The target is the cell division protein SepF from a Candidatus Aenigmatarchaeota archaeon.

Target sequence: MGIFDVFKGKKSSEDSVEFPEEEKTKERMHIRIESIGGLGDVERVASYVKQGNIILIKVKDLQKNDVGLFQTCLQKMKRLTTQFNWDMVALPEGYVLVTPSFARIERPEE

Starting nanobody, numbered sequentially along the chain: DVQLQASGGGSVQAGGSLRLSCVASQNVVRDYIMGWYRQVPGSQRERVALIYGDFINYAGSVEGRFTISRDNAKNSIYLQMNNLKPEDSAVYYCRASLGGDYWGQGTQVTVSS

Structure prediction before any mutation:
């Protein structure tokens, strides 16, 4: 179950709204903190996003230890975000945020 | 497709400085892994510097001498190259990678002894 139009965009916005449901378990949406060290971890993180979780990925160690693998893993994650209409952004301190299709990451204006 | 336009190359004496610029045709600089690579004839391109979010990485041979930076409003990245050495002579390419893999046409840097 998705919450469609969680934001009230501006003009922009976007003026779409949806409802949560229900849920009790409706259950809290989970924000998971994960690390990736290789392509297998990308698949695992992707499965969490498919389940509707918001994932905060710690990439600092990978960035430091193997820049080539870091690039490859993030490229794969980005392809999945395009395929499934997720959102993905770099955050400070070596984190990457990935959100499922019902959640958009608002970027600050530049 | 994303177009990348690199500029700022030229000839300098050893110890000199140059600043390279790369302008992207689309708004990719904020969200992509941006970088500078260099190539001498007959060799593979080698990574010089990367920037992604607040992460910056340099090749060991240029650390302390080169500085990568970004201006999201101008959709541009830069490479400040100080204390240049003859072994820094190469064609320098900018790259945008994450949602695609795009390369600029390159700009020649030549450092004389």
């Amino acid at each position: 179950m998705g919450i469609f139009d969680v934001f009230k965009g501006k003009k922009s916005s976007e003026d779409s709204v949806e409802f949560p449901e229900e849920e009790k378990t409706k259950e809290r949406m989970h924000i998971r903190i994960e690390s990736i060290g290789g392509l297998g971890d990308v698949e695992r993180v992707a499965s969490y996003v498919k389940q509707g979780n918001i994932i905060l990925i710690k990439v600092k160690d990978l960035q430091k230890n193997d820049v080539g693998l870091f690039q490859t893993c993030l490229q794969k994650m980005k392809r999945l975000t395009t395929q499934f209409n997720w959102d993905m952004v770099a955050l400070p301190e070596g984190y990457v945020l990935v959100t499922p299709s019902f959640a958009r990451i608002e970027r600050p204006e530049e | 497709d994303v177009q990348l336009q690199a500029s700022g190359g030229g000839s300098v004496q050893a110890g000199g400085s140059l600043r390279l610029s790369c302008v992207a045709s689309q708004n990719v600089v904020r969200d992509y892994i941006m970088g500078w690579y260099r190539q001498v004839p007959g060799s593979q391109r080698e990574r010089v510097a990367l920037i992604y979010g607040d992460f910056i990485n340099y090749a060991g041979s240029v650390e302390g001498r080169f500085t990568i930076s970004r201006d999201n409003a101008k959709n541009s990245i830069y490479l400040q190259m100080n204390n240049l050495k003859p072994e820094d002579s190469a064609v320098y390419y900018c790259r945008a990678s994450l949602g695609g893999d795009y390369w600029g046409q390159g700009t020649q840097v030549t450092v004389s002894s």

The structures and all effects on binding are a prediction model's educated guesses, and none has been measured.

Problem: The binder's F55, in CDR2, rests against the target's Q63 and F70. What does F55W do?

Solution: Predicted affinity is higher, and F55W becomes the parent, the design that later trials build on. W55 keeps both neighbors and also reaches V67, probably because its larger ring covers more of this partly hydrophobic helix face. That seems to outweigh a lost hydrogen bond between the binder's D54 and the backbone of the target's E93.

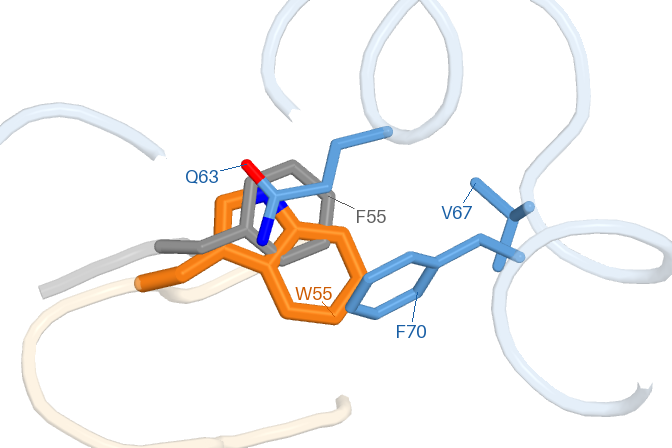
F55W beside Q63, V67 and F70, with the old side chain in gray, the new one in orange and target residues in blue. These views use one predicted model apiece and draw its polar contacts as dashes; only those that persist from model to model count as bonds in the text.

Problem: Nearby in CDR2, L50 touches the target's Q71. How does L50F fare?

Solution: It is predicted to bind far worse, so L50 stays. F50 leaves Q71 for the target's Q63, V67 and F70, the patch that the binder's W55 already covers. A second ring may crowd that spot.

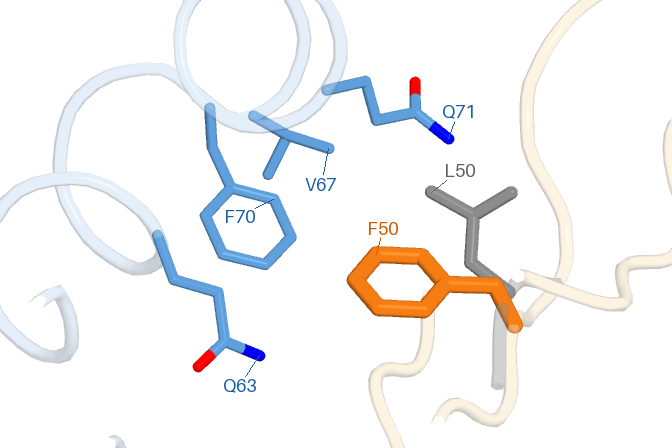
L50F with the target's Q63, V67, F70 and Q71.

Problem: Y52 in CDR2 lies against the target's F70, L74 and A90, where helix meets strand. What happens with Y52W?

Solution: The mutation comes out behind in the prediction and is dropped. W52 keeps those contacts and adds the target's V96, while the binder's L98 trades Q75 for M88 on the target. The bulkier ring may fit less comfortably, despite its longer reach.

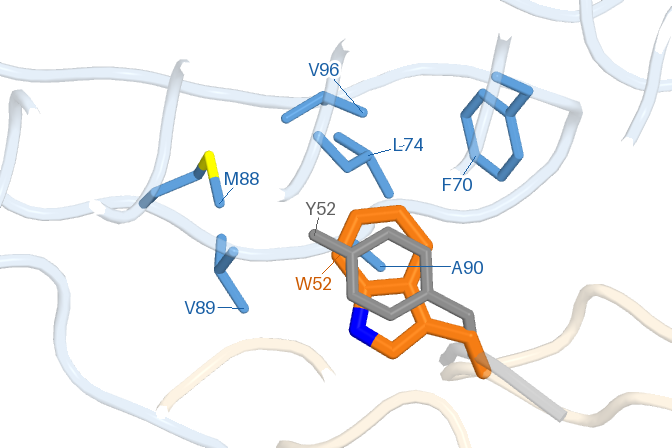
Y52W among the target's F70, L74, A90 and V96.

Problem: What if the same tyrosine, on the target's F70, L74 and A90, becomes aliphatic through Y52I?

Solution: This is computed to be highly unfavorable, and the parent is unchanged. The model cannot place the binder reliably, leaving no new contacts to interpret. Isoleucine is hydrophobic, but its short, branched shape probably cannot stand in for a flat ring.

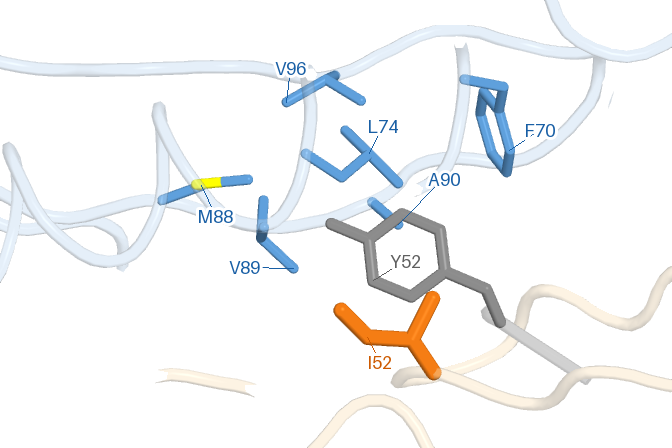
Y52I near the target's F70, L74 and A90.

Problem: In CDR1, D31 forms a salt bridge with the target's R107. What is the effect of D31E?

Solution: The mutation is predicted to improve binding and joins F55W in the parent. E31 keeps the salt bridge, and the binder's R30 now leans on R107 and hydrogen bonds to the backbone of the target's P108, though the binder's L98 loses touch with Q75. The extra methylene may let the charges pair while R30 settles against this target loop.

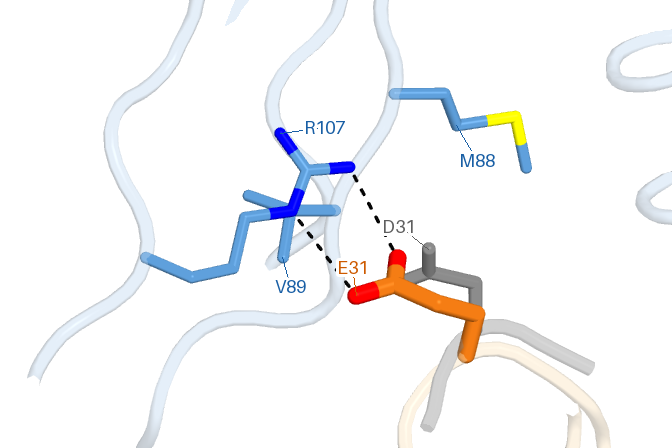
D31E with the target's M88, V89 and R107.

Problem: Y52F removes only the hydroxyl from the binder's ring on the target's F70, L74 and A90. Does the prediction move?

Solution: Predicted affinity is about the same, so the parent keeps tyrosine. F52 holds the same contacts and adds the target's V96, while the binder's R30 loses its salt bridge with the target's E110. The ring appears to matter much more than the hydroxyl.

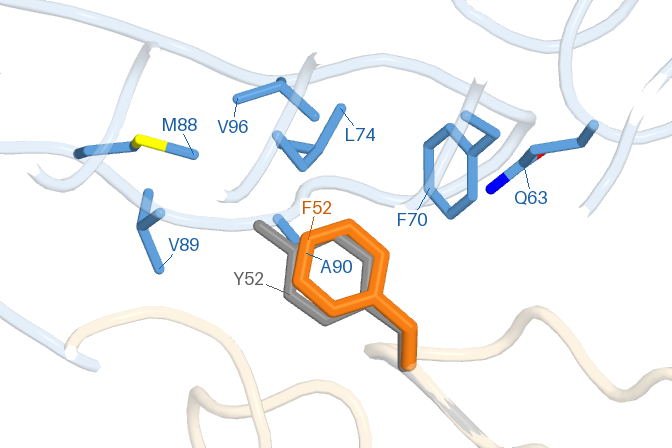
Y52F with the target's F70, L74, A90 and V96.

Problem: G100 in CDR3 only grazes the target's Q75. What comes of G100N?

Solution: The variant is predicted to bind worse and is set aside. N100 finds no lasting partner on the target. The contacts explain little here, but the loop may rely on backbone angles that glycine adopts most easily.

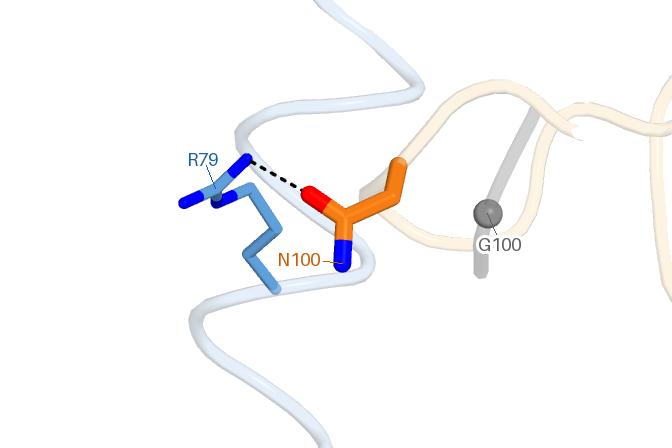
G100N near the target's R79.

Problem: G53 in CDR2 just brushes the target's A90. How does G53K compare with the parent?

Solution: It comes out far behind in the prediction, and G53 is retained. No trustworthy bound arrangement emerges. A long, charged side chain may lack room beside the target's strand, or the CDR2 turn may need glycine's flexibility.

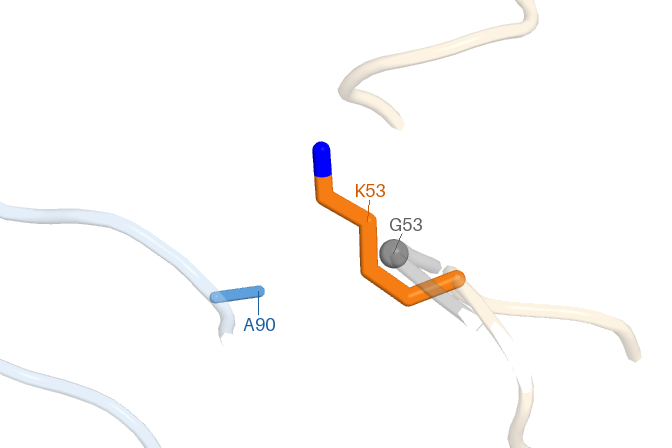
G53K beside the target's A90.

Problem: G99 in CDR3 makes glancing contact with the target's K78. What does G99Q bring?

Solution: Predicted binding is essentially unchanged, and the mutation is not kept. Q99 lies against the target's K78 and T82 and hydrogen bonds to T82, while the binder's framework residue N72 loses contact with the target's E110. The new bond may do little more than replace bonds to water.

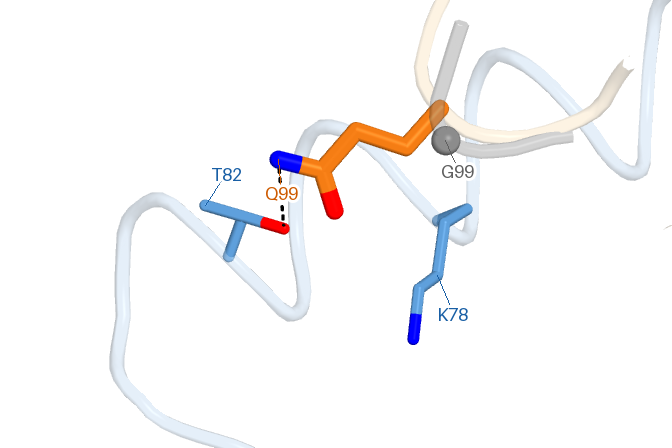
G99Q with the target's K78 and T82.

Problem: Y52N puts a small amide where the binder's tyrosine meets the target's F70, L74 and A90. What follows?

Solution: Predicted affinity is far lower, so Y52 remains. The model settles on no convincing complex. Together, the substitutions here suggest that this hydrophobic patch suits a six-membered aromatic ring: tryptophan seems too large, and isoleucine and asparagine seem to cover too little.

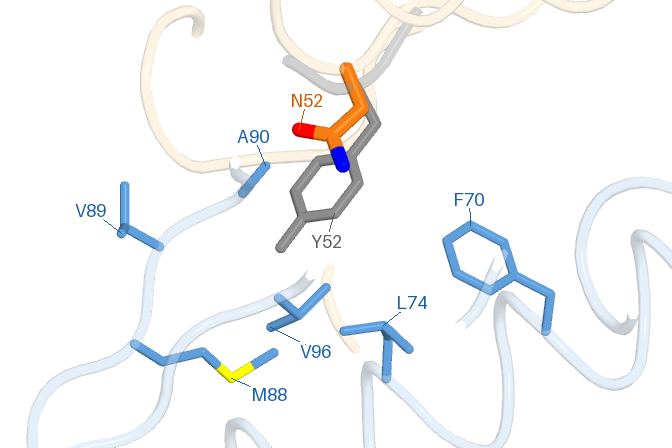
Y52N laid onto the parent's pose, near the target's F70, L74 and A90.

Problem: D101 in CDR3 has only a faint contact with the target's Q75. What does D101S do?

Solution: The mutation is predicted to impair binding and is discarded. S101 has no consistent contact with the target. So small a change at the interface hardly explains the result, though the aspartate may help shape CDR3 or complement the basic residues on the target's helix.

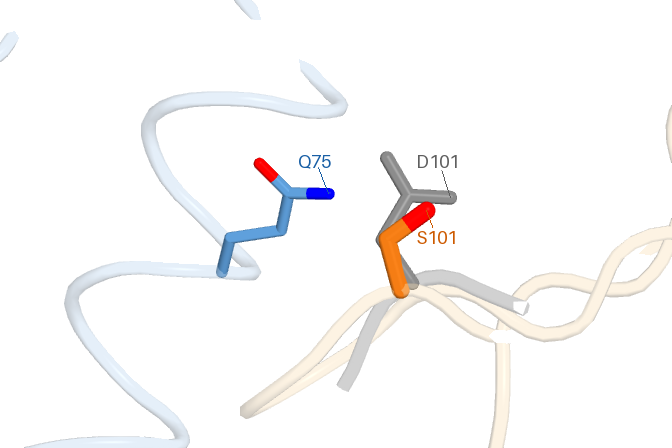
D101S near the target's Q75.

Problem: Y32 in CDR1 has no regular contact with the target. How does Y32D turn out?

Solution: It is computed to be favorable and enters the parent alongside F55W and D31E. D32 makes no stable target contact either. Elsewhere, the backbone of the binder's S97 gains a hydrogen bond to the target's Q75, and the binder's D54 no longer sits close to the like-charged E93 of the target. The benefit is presumably indirect, perhaps from a small shift in how the loops sit.

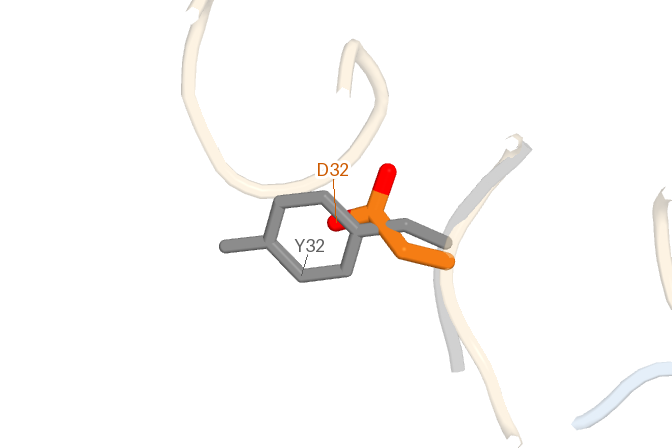
Y32D, with no target residue close enough to be drawn.

Problem: L98 in CDR3 nestles against the target's L74, K78 and M88. What is the outcome of L98H?

Solution: Predicted affinity is lower, and the parent keeps L98. H98 merely skims K78, and the binder loses the R30 salt bridge to E110 and the S97 hydrogen bond to Q75. New contacts, including a salt bridge from the binder's D32 to K78 and a backbone hydrogen bond from G99 to the target's R79, apparently do not compensate. A polar ring likely suits this greasy spot less well than leucine does.

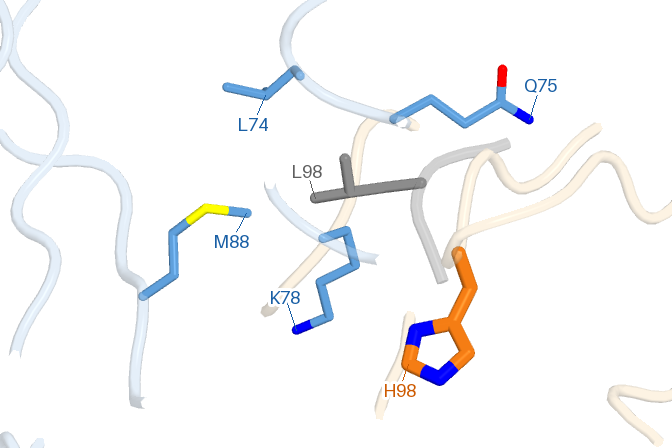
L98H with the target's L74, Q75, K78 and M88.

Problem: N57 in CDR2 sits at the very edge of contact with the target's V67. What about N57W?

Solution: The prediction puts it level with the parent, which stays as it is. W57 rests on V67, and the binder's framework residue R47 gains a hydrogen bond to the target's Q71. The ring may be too exposed at this rim of the interface to contribute much.

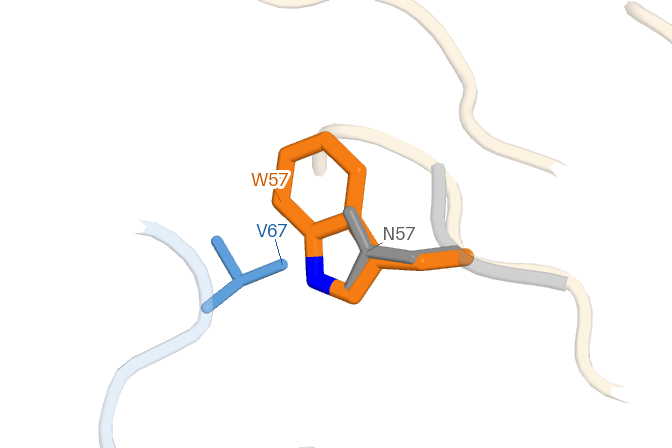
N57W beside the target's V67.

Problem: D54 in CDR2 lies against the target's P92. Does D54E make a difference?

Solution: It is computed to be roughly neutral and is not carried forward. E54 touches P92 just as aspartate does. The longer side chain finds no additional partner, which probably explains why length matters little here.

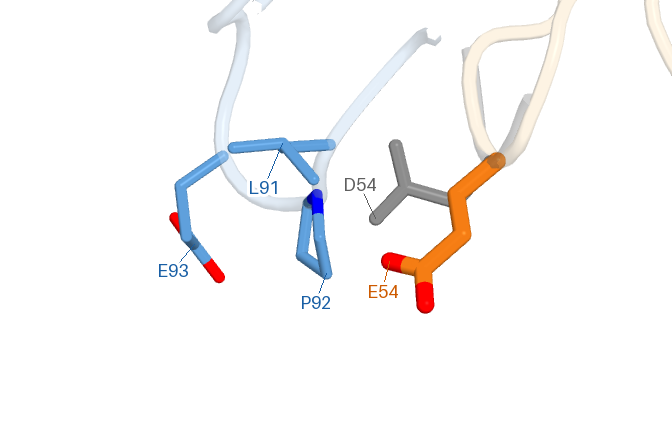
D54E with the target's L91, P92 and E93.

Problem: I33 in CDR1 contacts the target's Q71. What happens with I33L?

Solution: The two are predicted to bind about equally well, so I33 stays. L33 also meets Q71, and the binder's L98 picks up contact with the target's Q75. Either branching pattern seems to serve for a hydrophobic side chain of this size.

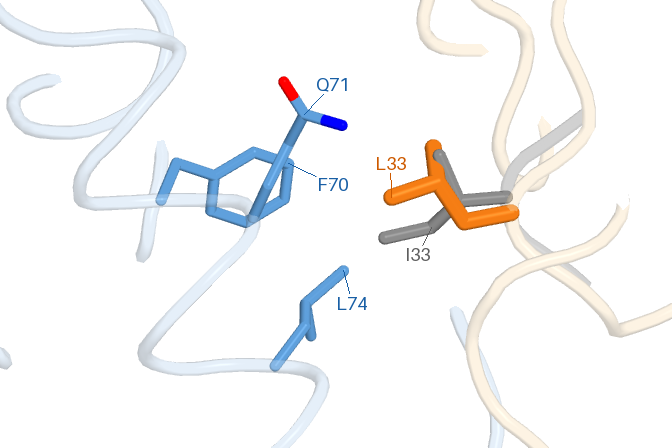
I33L with the target's F70, Q71 and L74.

The best design overall is D31E+Y32D+F55W. It is predicted to bind far better than the starting nanobody, and the model is confident about its interface.

Final sequence: DVQLQASGGGSVQAGGSLRLSCVASQNVVREDIMGWYRQVPGSQRERVALIYGDWINYAGSVEGRFTISRDNAKNSIYLQMNNLKPEDSAVYYCRASLGGDYWGQGTQVTVSS

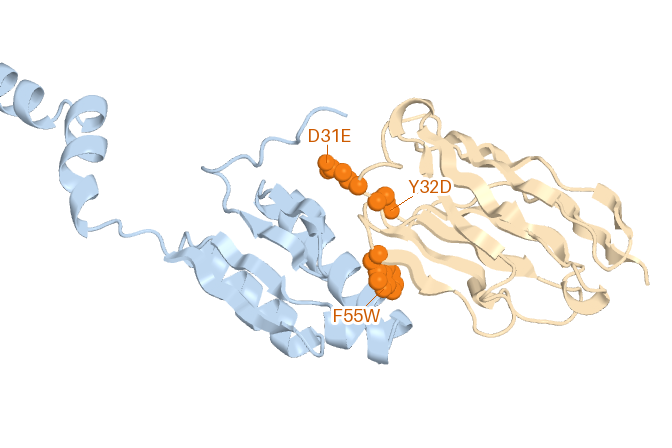
The whole final complex, with the target in pale blue, the binder in pale orange and the side chains that differ from the start as orange spheres.

Against SepF, the predictions favor hydrophobic side chains sized to each patch. Binder position 52 does best with tyrosine or phenylalanine over the target's F70, A90 and V96. Tryptophan at 55 spans Q63, V67 and F70, and leucine at 98 covers L74, K78 and M88. Beside the target's Q71, leucine suits position 50, and either isoleucine or leucine suits 33.

Polar contacts surround this core. Glutamate is favored over aspartate at binder position 31 for pairing with the target's R107, while the binder's R30 engages P108 and E110. The binder's Y37 hydrogen bonds to Q71, and its S97 backbone to Q75. Aspartate is preferred to tyrosine at 32, apparently without touching the target.

The predictions argue against phenylalanine at binder position 50, a larger or nonaromatic side chain at 52, and histidine at 98. They also favor leaving G53, G100 and D101 alone, although these hardly contact the target. Extra contacts from positions 57 and 99 bring no predicted gain, so fit appears to matter more here than simply touching more of the surface.